Student: An arginine sits on one strand of the target, a UTRA domain-containing protein from Leptospira, with glutamates and leucines nearby. How does our nanobody meet it?

The target is: MGHLVEGSTFSIHDSHSEYESLVNPGEEFEFHPWLASRIRDRIGMPDSILRLQEISCDEASCPVTETRVEVLRGQTLEPLYLFRFGRRKEQISKLDFQLSFERQKKLS

The starting nanobody is: EVQLVESGGGVVQPGGSLRLSCAASGFTLRLYTMYWYRQAAGIERELIARIYSSGSTLYVDSVKGRFTISRDNSENTMYLQMNSLRAEDTGLYYCAKEYLRRGELPTLIWGQGTLVTVSS

Predicted complex (target, then binder):
Amino acid sequence: MGHLVEGSTFSIHDSHSEYESLVNPGEEFEFHPWLASRIRDRIGMPDSILRLQEISCDEASCPVTETRVEVLRGQTLEPLYLFRFGRRKEQISKLDFQLSFERQKKLS
Amino acid sequence: EVQLVESGGGVVQPGGSLRLSCAASGFTLRLYTMYWYRQAAGIERELIARIYSSGSTLYVDSVKGRFTISRDNSENTMYLQMNSLRAEDTGLYYCAKEYLRRGELPTLIWGQGTLVTVSS
């Protein structure tokens, strides 16, 4: 879980989603033929809800898109895994998936 | 400056209703994922509902069908309608904003909370 940030002044320069998609158990993302099923299979959670977002850089000179997939437990919405890709959602390759999965084991 | 101010908490009997508000300032609420959490005495805060920038909503099973998260983008305010309240819904209710930076794990920015007490 994240930590509390109280009594602080924040700039409004944090990132926000340019694209967001949510798929229920058994559903695949419209734009990608295997990503949801591969995530669910690899982590062993067929009942998971997956949330994908593309996060823009809010600086004009920053060309890199980050795609994230958050894995949520269906009953509690507990976030269990976060996959991060340095690719647009349609361009995620099997190699991109393998590299992201290896990194995400350290977070779970 | 980002601020979240909850209001609308109070004392209510079981089966009653309350509507909580989360007034946001310093950012455009509809662009971010927003959350409601609650905390009963002696336990960790628990997520109860999310509303995404798209307007899609998710609820934990314990409140599904009884609670409705919504927002009014012109007022930059999020709401939690709570119906059929039970004693176990008693707690301090917080709204939270997703804080995102590329390459980092997400964190939350929290309001101060509003107390809901469900007792006969």

Tutor: That is target Arg51, contacted by binder Thr33, Tyr52 and Glu98, one from each CDR loop. Numbering runs sequentially along each chain, not by an antibody scheme. All structures and shifts in binding here are computed, not measured. Each mutant is compared with the template, the best design so far.

Student: What does proline in place of Thr33 do in CDR1?

Tutor: Predicted affinity is far lower. Threonine hydrogen-bonds to target Arg51 and rests against it, while the mutant cannot be placed reliably. Proline lacks the hydroxyl and restricts the backbone, and either could matter.

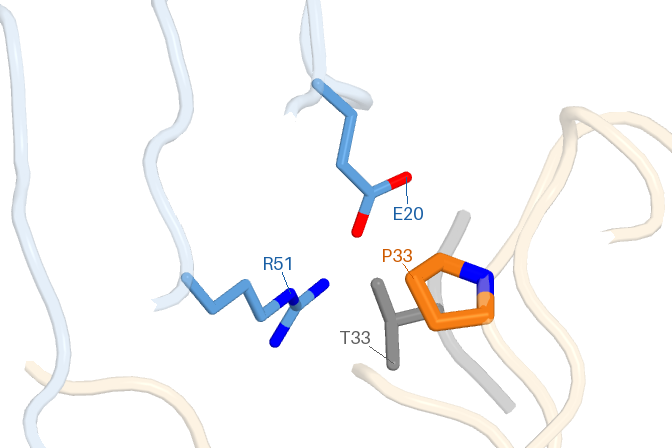
Proline in place of Thr33, with the old side chain gray, the new one orange, and target Glu20 and Arg51 blue. Throughout, dashed lines are the polar contacts of just the one model drawn; a bond that most other predictions lack is treated as absent in the text.

Student: And asparagine in place of Ser54 in CDR2, with proline in place of Arg102 in CDR3?

Tutor: The score is about level, so the template stays. Proline keeps arginine's contacts with target Cys57, Val64 and Glu66, trading Cys62 and a hydrogen bond to the Val64 backbone for Ile55 and Ser56. Position 54 only grazes target Glu20 either way, and binder Ser53 loses its bonds to that glutamate. Gains and losses may cancel.

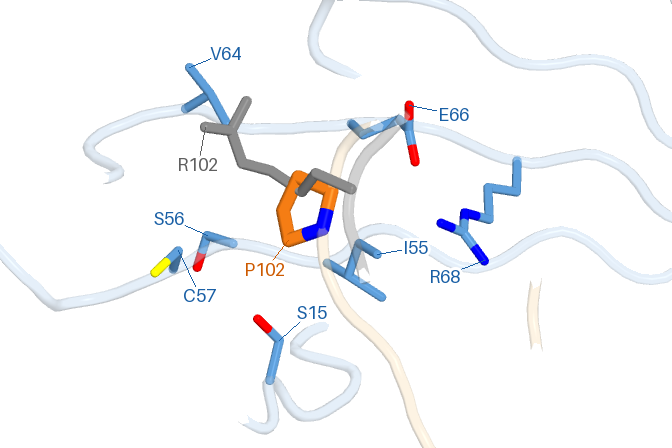
Proline in place of Arg102, with target Ile55, Ser56, Cys57, Val64 and Glu66.

Student: What about glutamate in place of Thr33?

Tutor: It is less likely to bind, by the model. A salt bridge replaces the hydrogen bond to target Arg51, but binder Leu31 leaves target His16, and binder Arg50 loses its bond to the target's Leu77 backbone. The longer side chain may displace its neighbors.

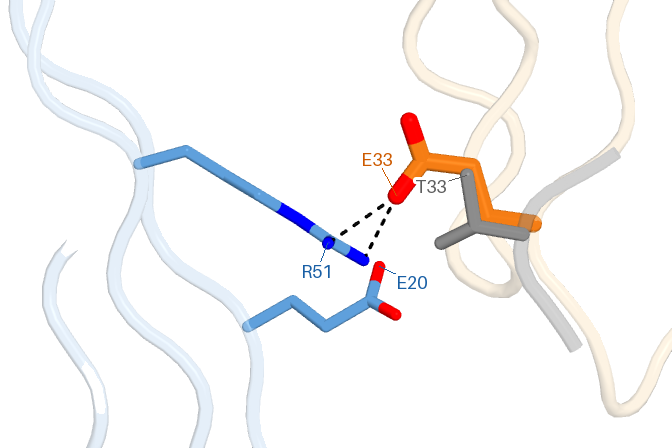
Glutamate in place of Thr33, with target Glu20 and Arg51.

Student: Serine in place of Thr33, with histidine in place of Tyr99 in CDR3?

Tutor: This mutant is far inferior by the score. The old residues touch target Arg51 and Asp14, respectively. With no dependable structure for the mutant, I cannot trace the loss to either change.

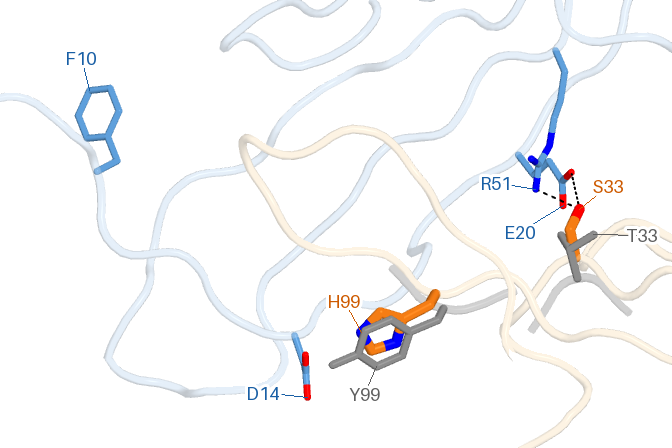
Serine in place of Thr33 and histidine in place of Tyr99, with target Asp14 and Arg51.

Student: How does tryptophan in place of Arg50 fare in CDR2?

Tutor: Predicted affinity is much lower. Despite lying near the like charge of target Arg51, the binder's arginine pairs with Glu70, touches Leu72 and bonds to the Leu77 backbone. The mutant's placement is uncertain, but a bulky neutral ring cannot supply that salt bridge.

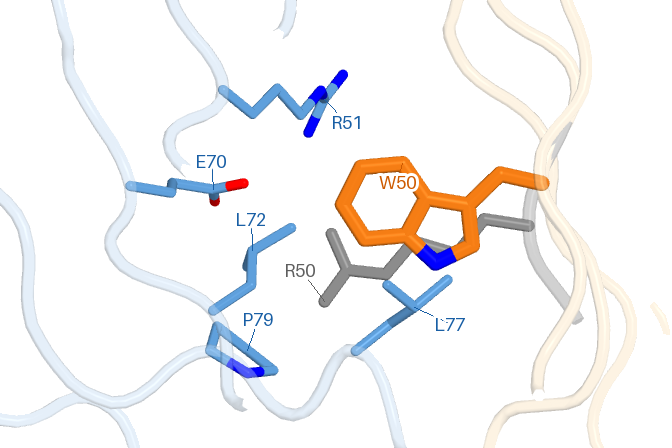
Tryptophan in place of Arg50, with target Arg51, Glu70, Leu72 and Leu77.

Student: Suppose we combine tryptophan in place of Tyr52, phenylalanine in place of Tyr59 and histidine in place of Tyr99.

Tutor: By the model, binding is far less likely. In the template, Tyr52 lies against target Glu20, Leu22 and Arg51, Tyr59 brushes Leu77, and Tyr99 meets Asp14. No trustworthy arrangement emerges for the mutant. Tryptophan may be too large, but its effect is not isolated.

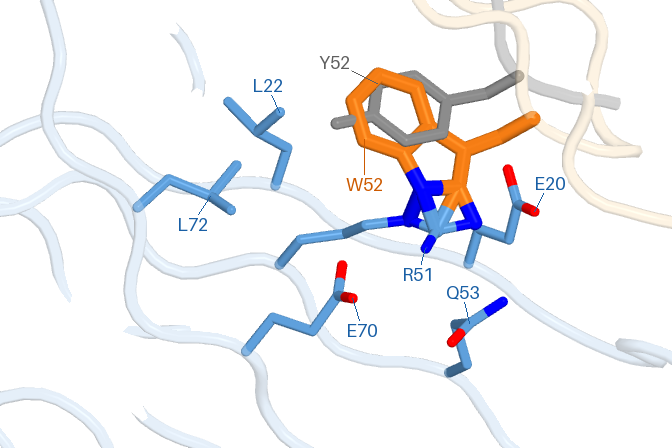
Tryptophan in place of Tyr52, with target Glu20, Leu22 and Arg51.

Student: In CDR1, what about tryptophan in place of Gly26 and aspartate in place of Tyr35?

Tutor: That is inferior by the score. Gly26 has no lasting target contact, and Tyr35 only skims target Arg51. The mutant has no reliable placement, and contacts do not explain the loss.

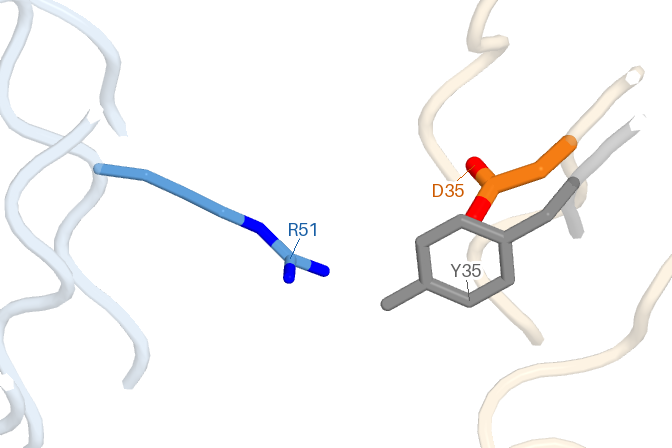
Aspartate in place of Tyr35, with target Arg51.

Student: And serine in place of Thr33, phenylalanine in place of Tyr52 and aspartate in place of Leu105?

Tutor: Predicted affinity is higher, and this becomes the template. In CDR3, Asp105 forms a salt bridge with target Arg84, which leucine hardly reaches. Phe52 keeps tyrosine's contacts and adds target Leu72, while Ser33 largely releases Arg51. Binder Tyr32 and Ser54 gain hydrogen bonds to target Ser15 and Glu20, respectively, though some other contacts go. The new charge pair and less polar ring plausibly help, but this mutant cannot separate them.

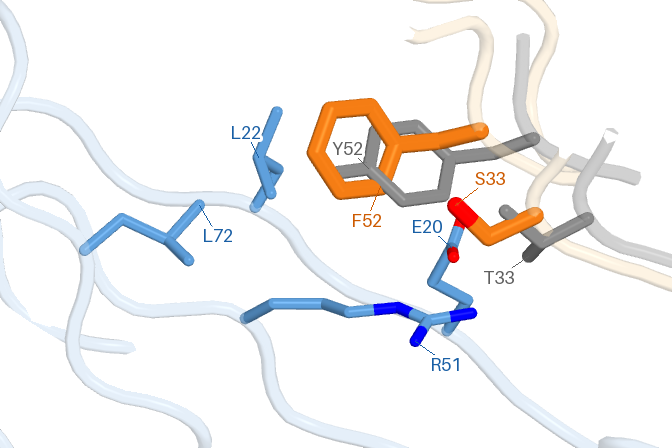
Phenylalanine in place of Tyr52 and serine in place of Thr33, with target Glu20, Leu22, Arg51 and Leu72.

Student: Isoleucine in place of Leu100, in CDR3?

Tutor: Predicted affinity is about unchanged, and leucine stays. Packing moves from target His16 to Ile55, while backbone hydrogen bonds to Asp14 and Ser15 persist, which may explain the tolerance.

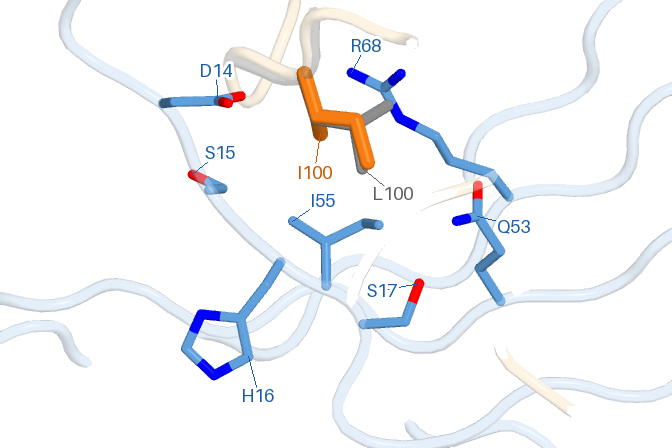
Isoleucine in place of Leu100, with target Asp14, Ser15, His16 and Ile55.

Student: What of lysine in place of Leu31 and tyrosine in place of Leu58?

Tutor: The pair is less likely to bind, by the model. In CDR1, lysine gives up leucine's contact with target His16. In CDR2, tyrosine keeps target Leu77 but exchanges Ile49 for Thr76 and Glu78. Lost nonpolar packing at either position could be responsible.

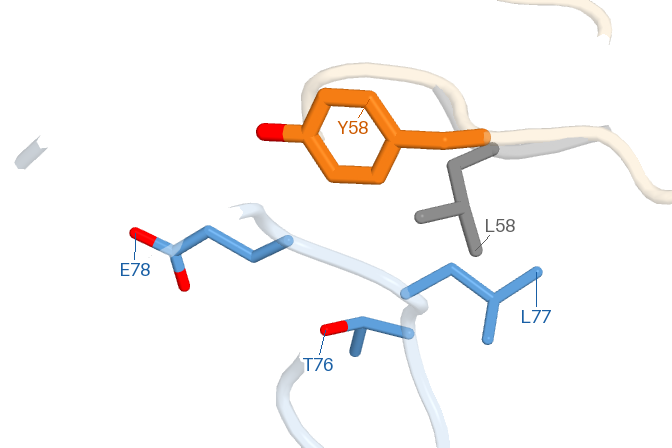
Tyrosine in place of Leu58, with target Thr76, Leu77 and Glu78 and the old binder laid onto the new pose.

Student: Asparagine in place of Ser54, now with glutamate in place of Ser56?

Tutor: This mutant is superior by the score, so both CDR2 changes carry forward. The contacts do not show why. Asn54 loses serine's hydrogen bonds to target Glu20, position 56 scarcely touches target Leu22 either way, and binder Phe52 leaves target Leu72.

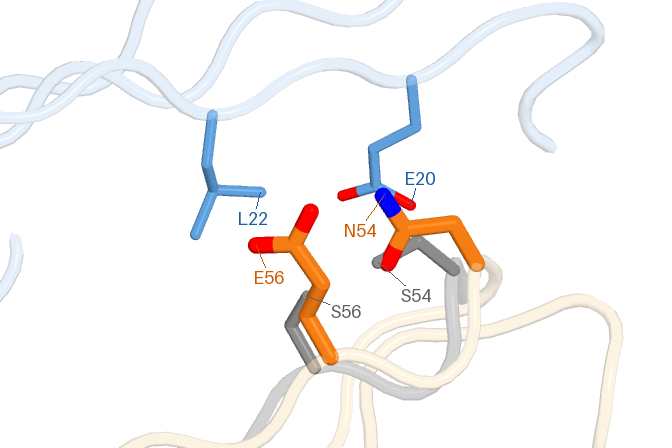
Asparagine in place of Ser54 and glutamate in place of Ser56, with target Glu20 and Leu22.

Student: And histidine in place of Tyr99 alone?

Tutor: Predicted affinity is higher, and histidine joins the template. It touches target Asp14 much less than tyrosine does, and binder Lys97 loses its salt bridge there. Meanwhile, binder Ser53 and Glu98 gain hydrogen bonds to target Ser17 and Gln53, respectively, and binder Leu58 reaches target Leu22. The smaller ring may let the loops settle differently. The same change appears in two much poorer mutants, so its effect may be masked by, or depend on, the surrounding sequence.

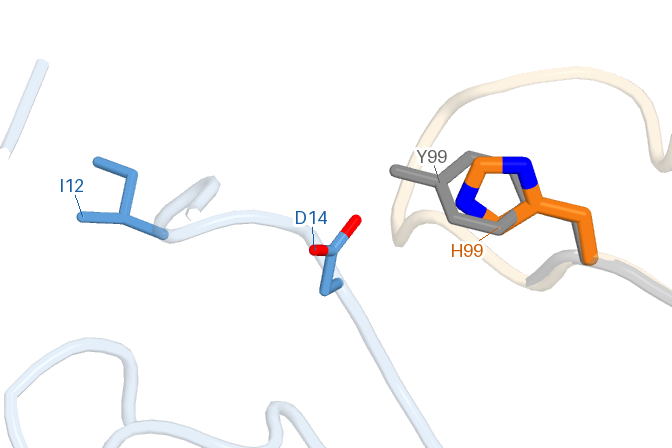
Histidine in place of Tyr99, with target Ile12 and Asp14.

Student: What happens with tyrosine in place of Arg102?

Tutor: Binding is less likely, by the model. Tyrosine still lies against target Cys57, Cys62, Val64 and Glu66, but the backbone bond to His13 disappears, as do the binder's bonds to Ser17 and Gln53. Fitting the ring may disturb the loops.

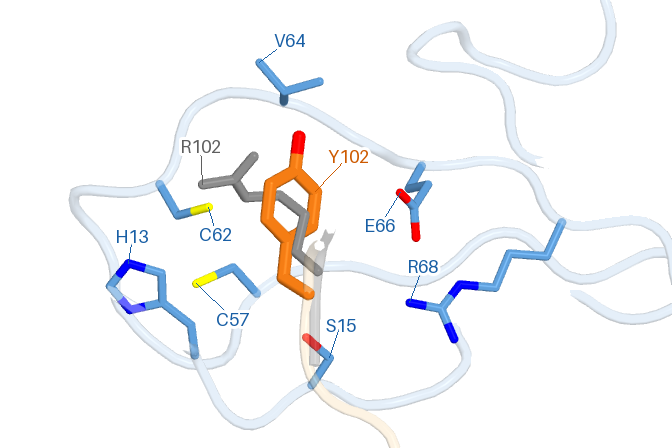
Tyrosine in place of Arg102, with target His13, Cys57, Cys62, Val64 and Glu66.

Student: Tyrosine in place of Phe52, together with threonine in place of Arg102?

Tutor: Predicted affinity is lower. Threonine bonds to the target backbone at Ser11 and His13, but retains only Val64 from arginine's packing. Tyr52 loses contact with target Glu20. Either change could contribute.

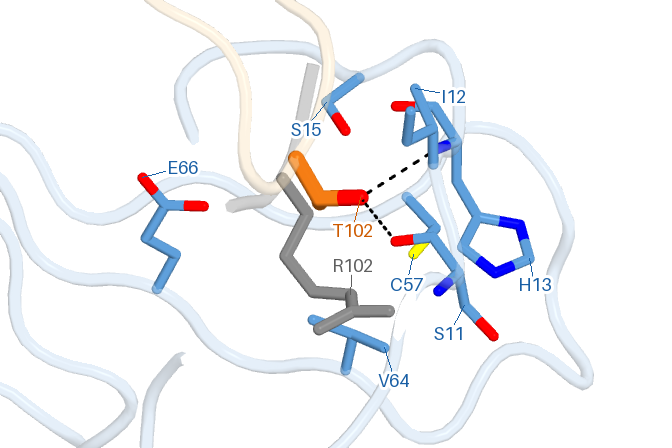
Threonine in place of Arg102, with target Ser11, His13 and Val64.

Student: How about glycine in place of Leu58 and glutamate in place of Gly103?

Tutor: By the score, it is far inferior. Gly58 gives up leucine's packing against target Leu22, Ile49 and Leu77. In CDR3, Glu103 keeps the backbone bond to target Glu66 but loses that to Arg84, and the binder shifts. An uncovered hydrophobic patch and an acid near Glu66 are both plausible causes.

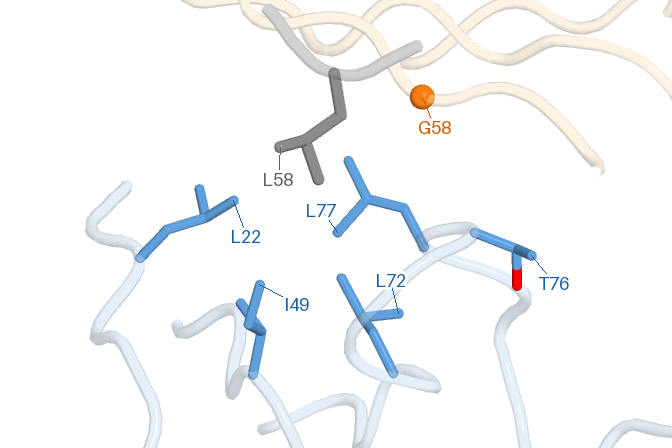
Glycine in place of Leu58, with target Leu22, Ile49 and Leu77.

Student: What does tyrosine in place of Phe52 do by itself?

Tutor: Predicted affinity is far lower. Both rings contact target Glu20, Leu22 and Arg51, though binder Ser53 loses its bond to target Ser17. The hydroxyl seems unwelcome in this template, but contacts hardly explain the size of the drop, or why it is milder alongside Thr102.

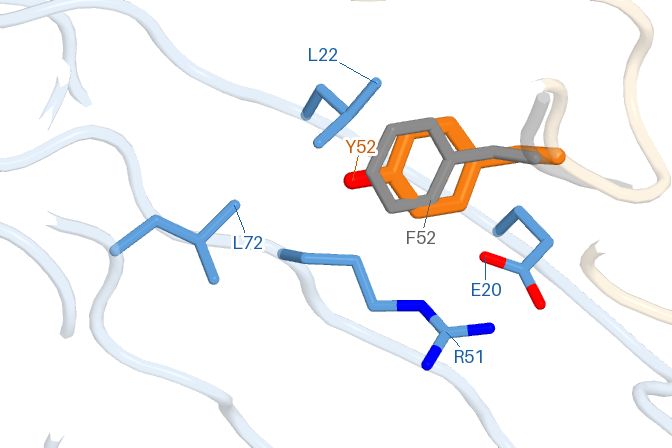
Tyrosine in place of Phe52, with target Glu20, Leu22, Arg51 and Leu72.

Student: And isoleucine in place of Phe52, with arginine in place of Ser53?

Tutor: That mutant is inferior by the score. Isoleucine keeps target Glu20 and Leu22 but misses Arg51. Ser53 bonds to target Ser17 and Glu20, and arginine still reaches both, adding Glu18. Elsewhere, binder Leu31 and Arg102 lose backbone bonds. These losses may outweigh the contacts gained.

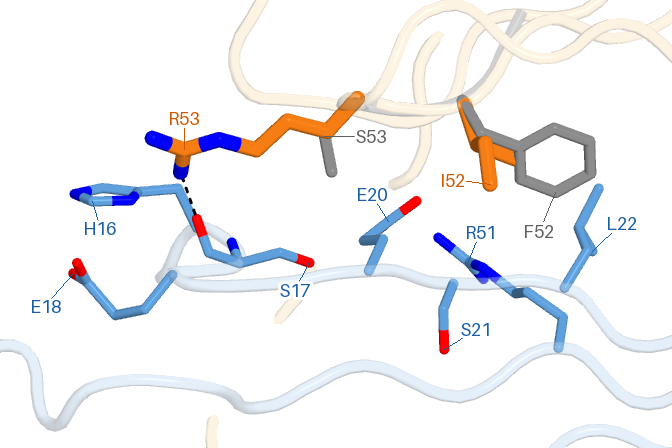
Isoleucine in place of Phe52 and arginine in place of Ser53, with target Ser17, Glu18, Glu20, Leu22 and Arg51.

Student: Methionine in place of Leu31?

Tutor: It is about as likely to bind, by the model, and the template stays. Both residues rest on target His16 and bond backbone to backbone with Ser17, suggesting either nonpolar chain serves. Binder Gly103 loses its bond to target Arg84 without evident cost.

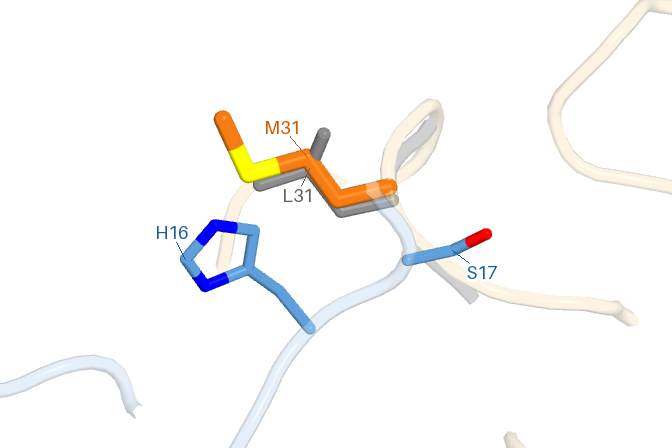
Methionine in place of Leu31, with target His16 and Ser17.

Student: Which design is best overall?

Tutor: The template carrying Ser33, Phe52, Asn54, Glu56, His99 and Asp105. Its predicted affinity is far higher than the starting nanobody's, and its interface is modelled with confidence.

Its sequence is: EVQLVESGGGVVQPGGSLRLSCAASGFTLRLYSMYWYRQAAGIERELIARIFSNGETLYVDSVKGRFTISRDNSENTMYLQMNSLRAEDTGLYYCAKEHLRRGEDPTLIWGQGTLVTVSS

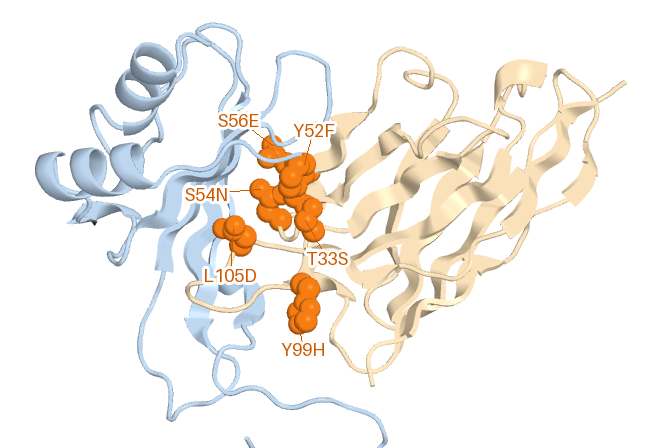
The whole final complex, with the target pale blue, the binder pale orange and side chains that differ from the start as orange spheres.

Student: So what does this target want from a binder?

Tutor: Around target Arg51, the predictions favor phenylalanine at binder position 52, with binder Glu98 pairing with that arginine and binder Arg50 with target Glu70. They favor nonpolar cover on either side: Leu58 over target Leu22, Ile49 and Leu77, and leucine or methionine at 31 over target His16. Binder Ser53 supplies a small hydrogen-bonding partner for target Ser17 and Glu20.

In CDR3, they favor histidine at 99, leucine or isoleucine at 100, and preserved backbone hydrogen bonds from 100 through 104. Arginine at 102 covers the patch around target Cys57 and Val64, though proline appears tolerated in the starting design. Binder Asp105 complements target Arg84 and Lys105, but its benefit, like those of binder Ser33, Asn54 and Glu56, is never isolated.

Single changes argue against proline or glutamate at 33, tryptophan at 50, and tyrosine at 52 or 102. Combined changes also suggest caution in replacing Leu58 or Gly103. Above all, the predictions favor keeping the existing packing and backbone bonds over adding a salt bridge at their expense.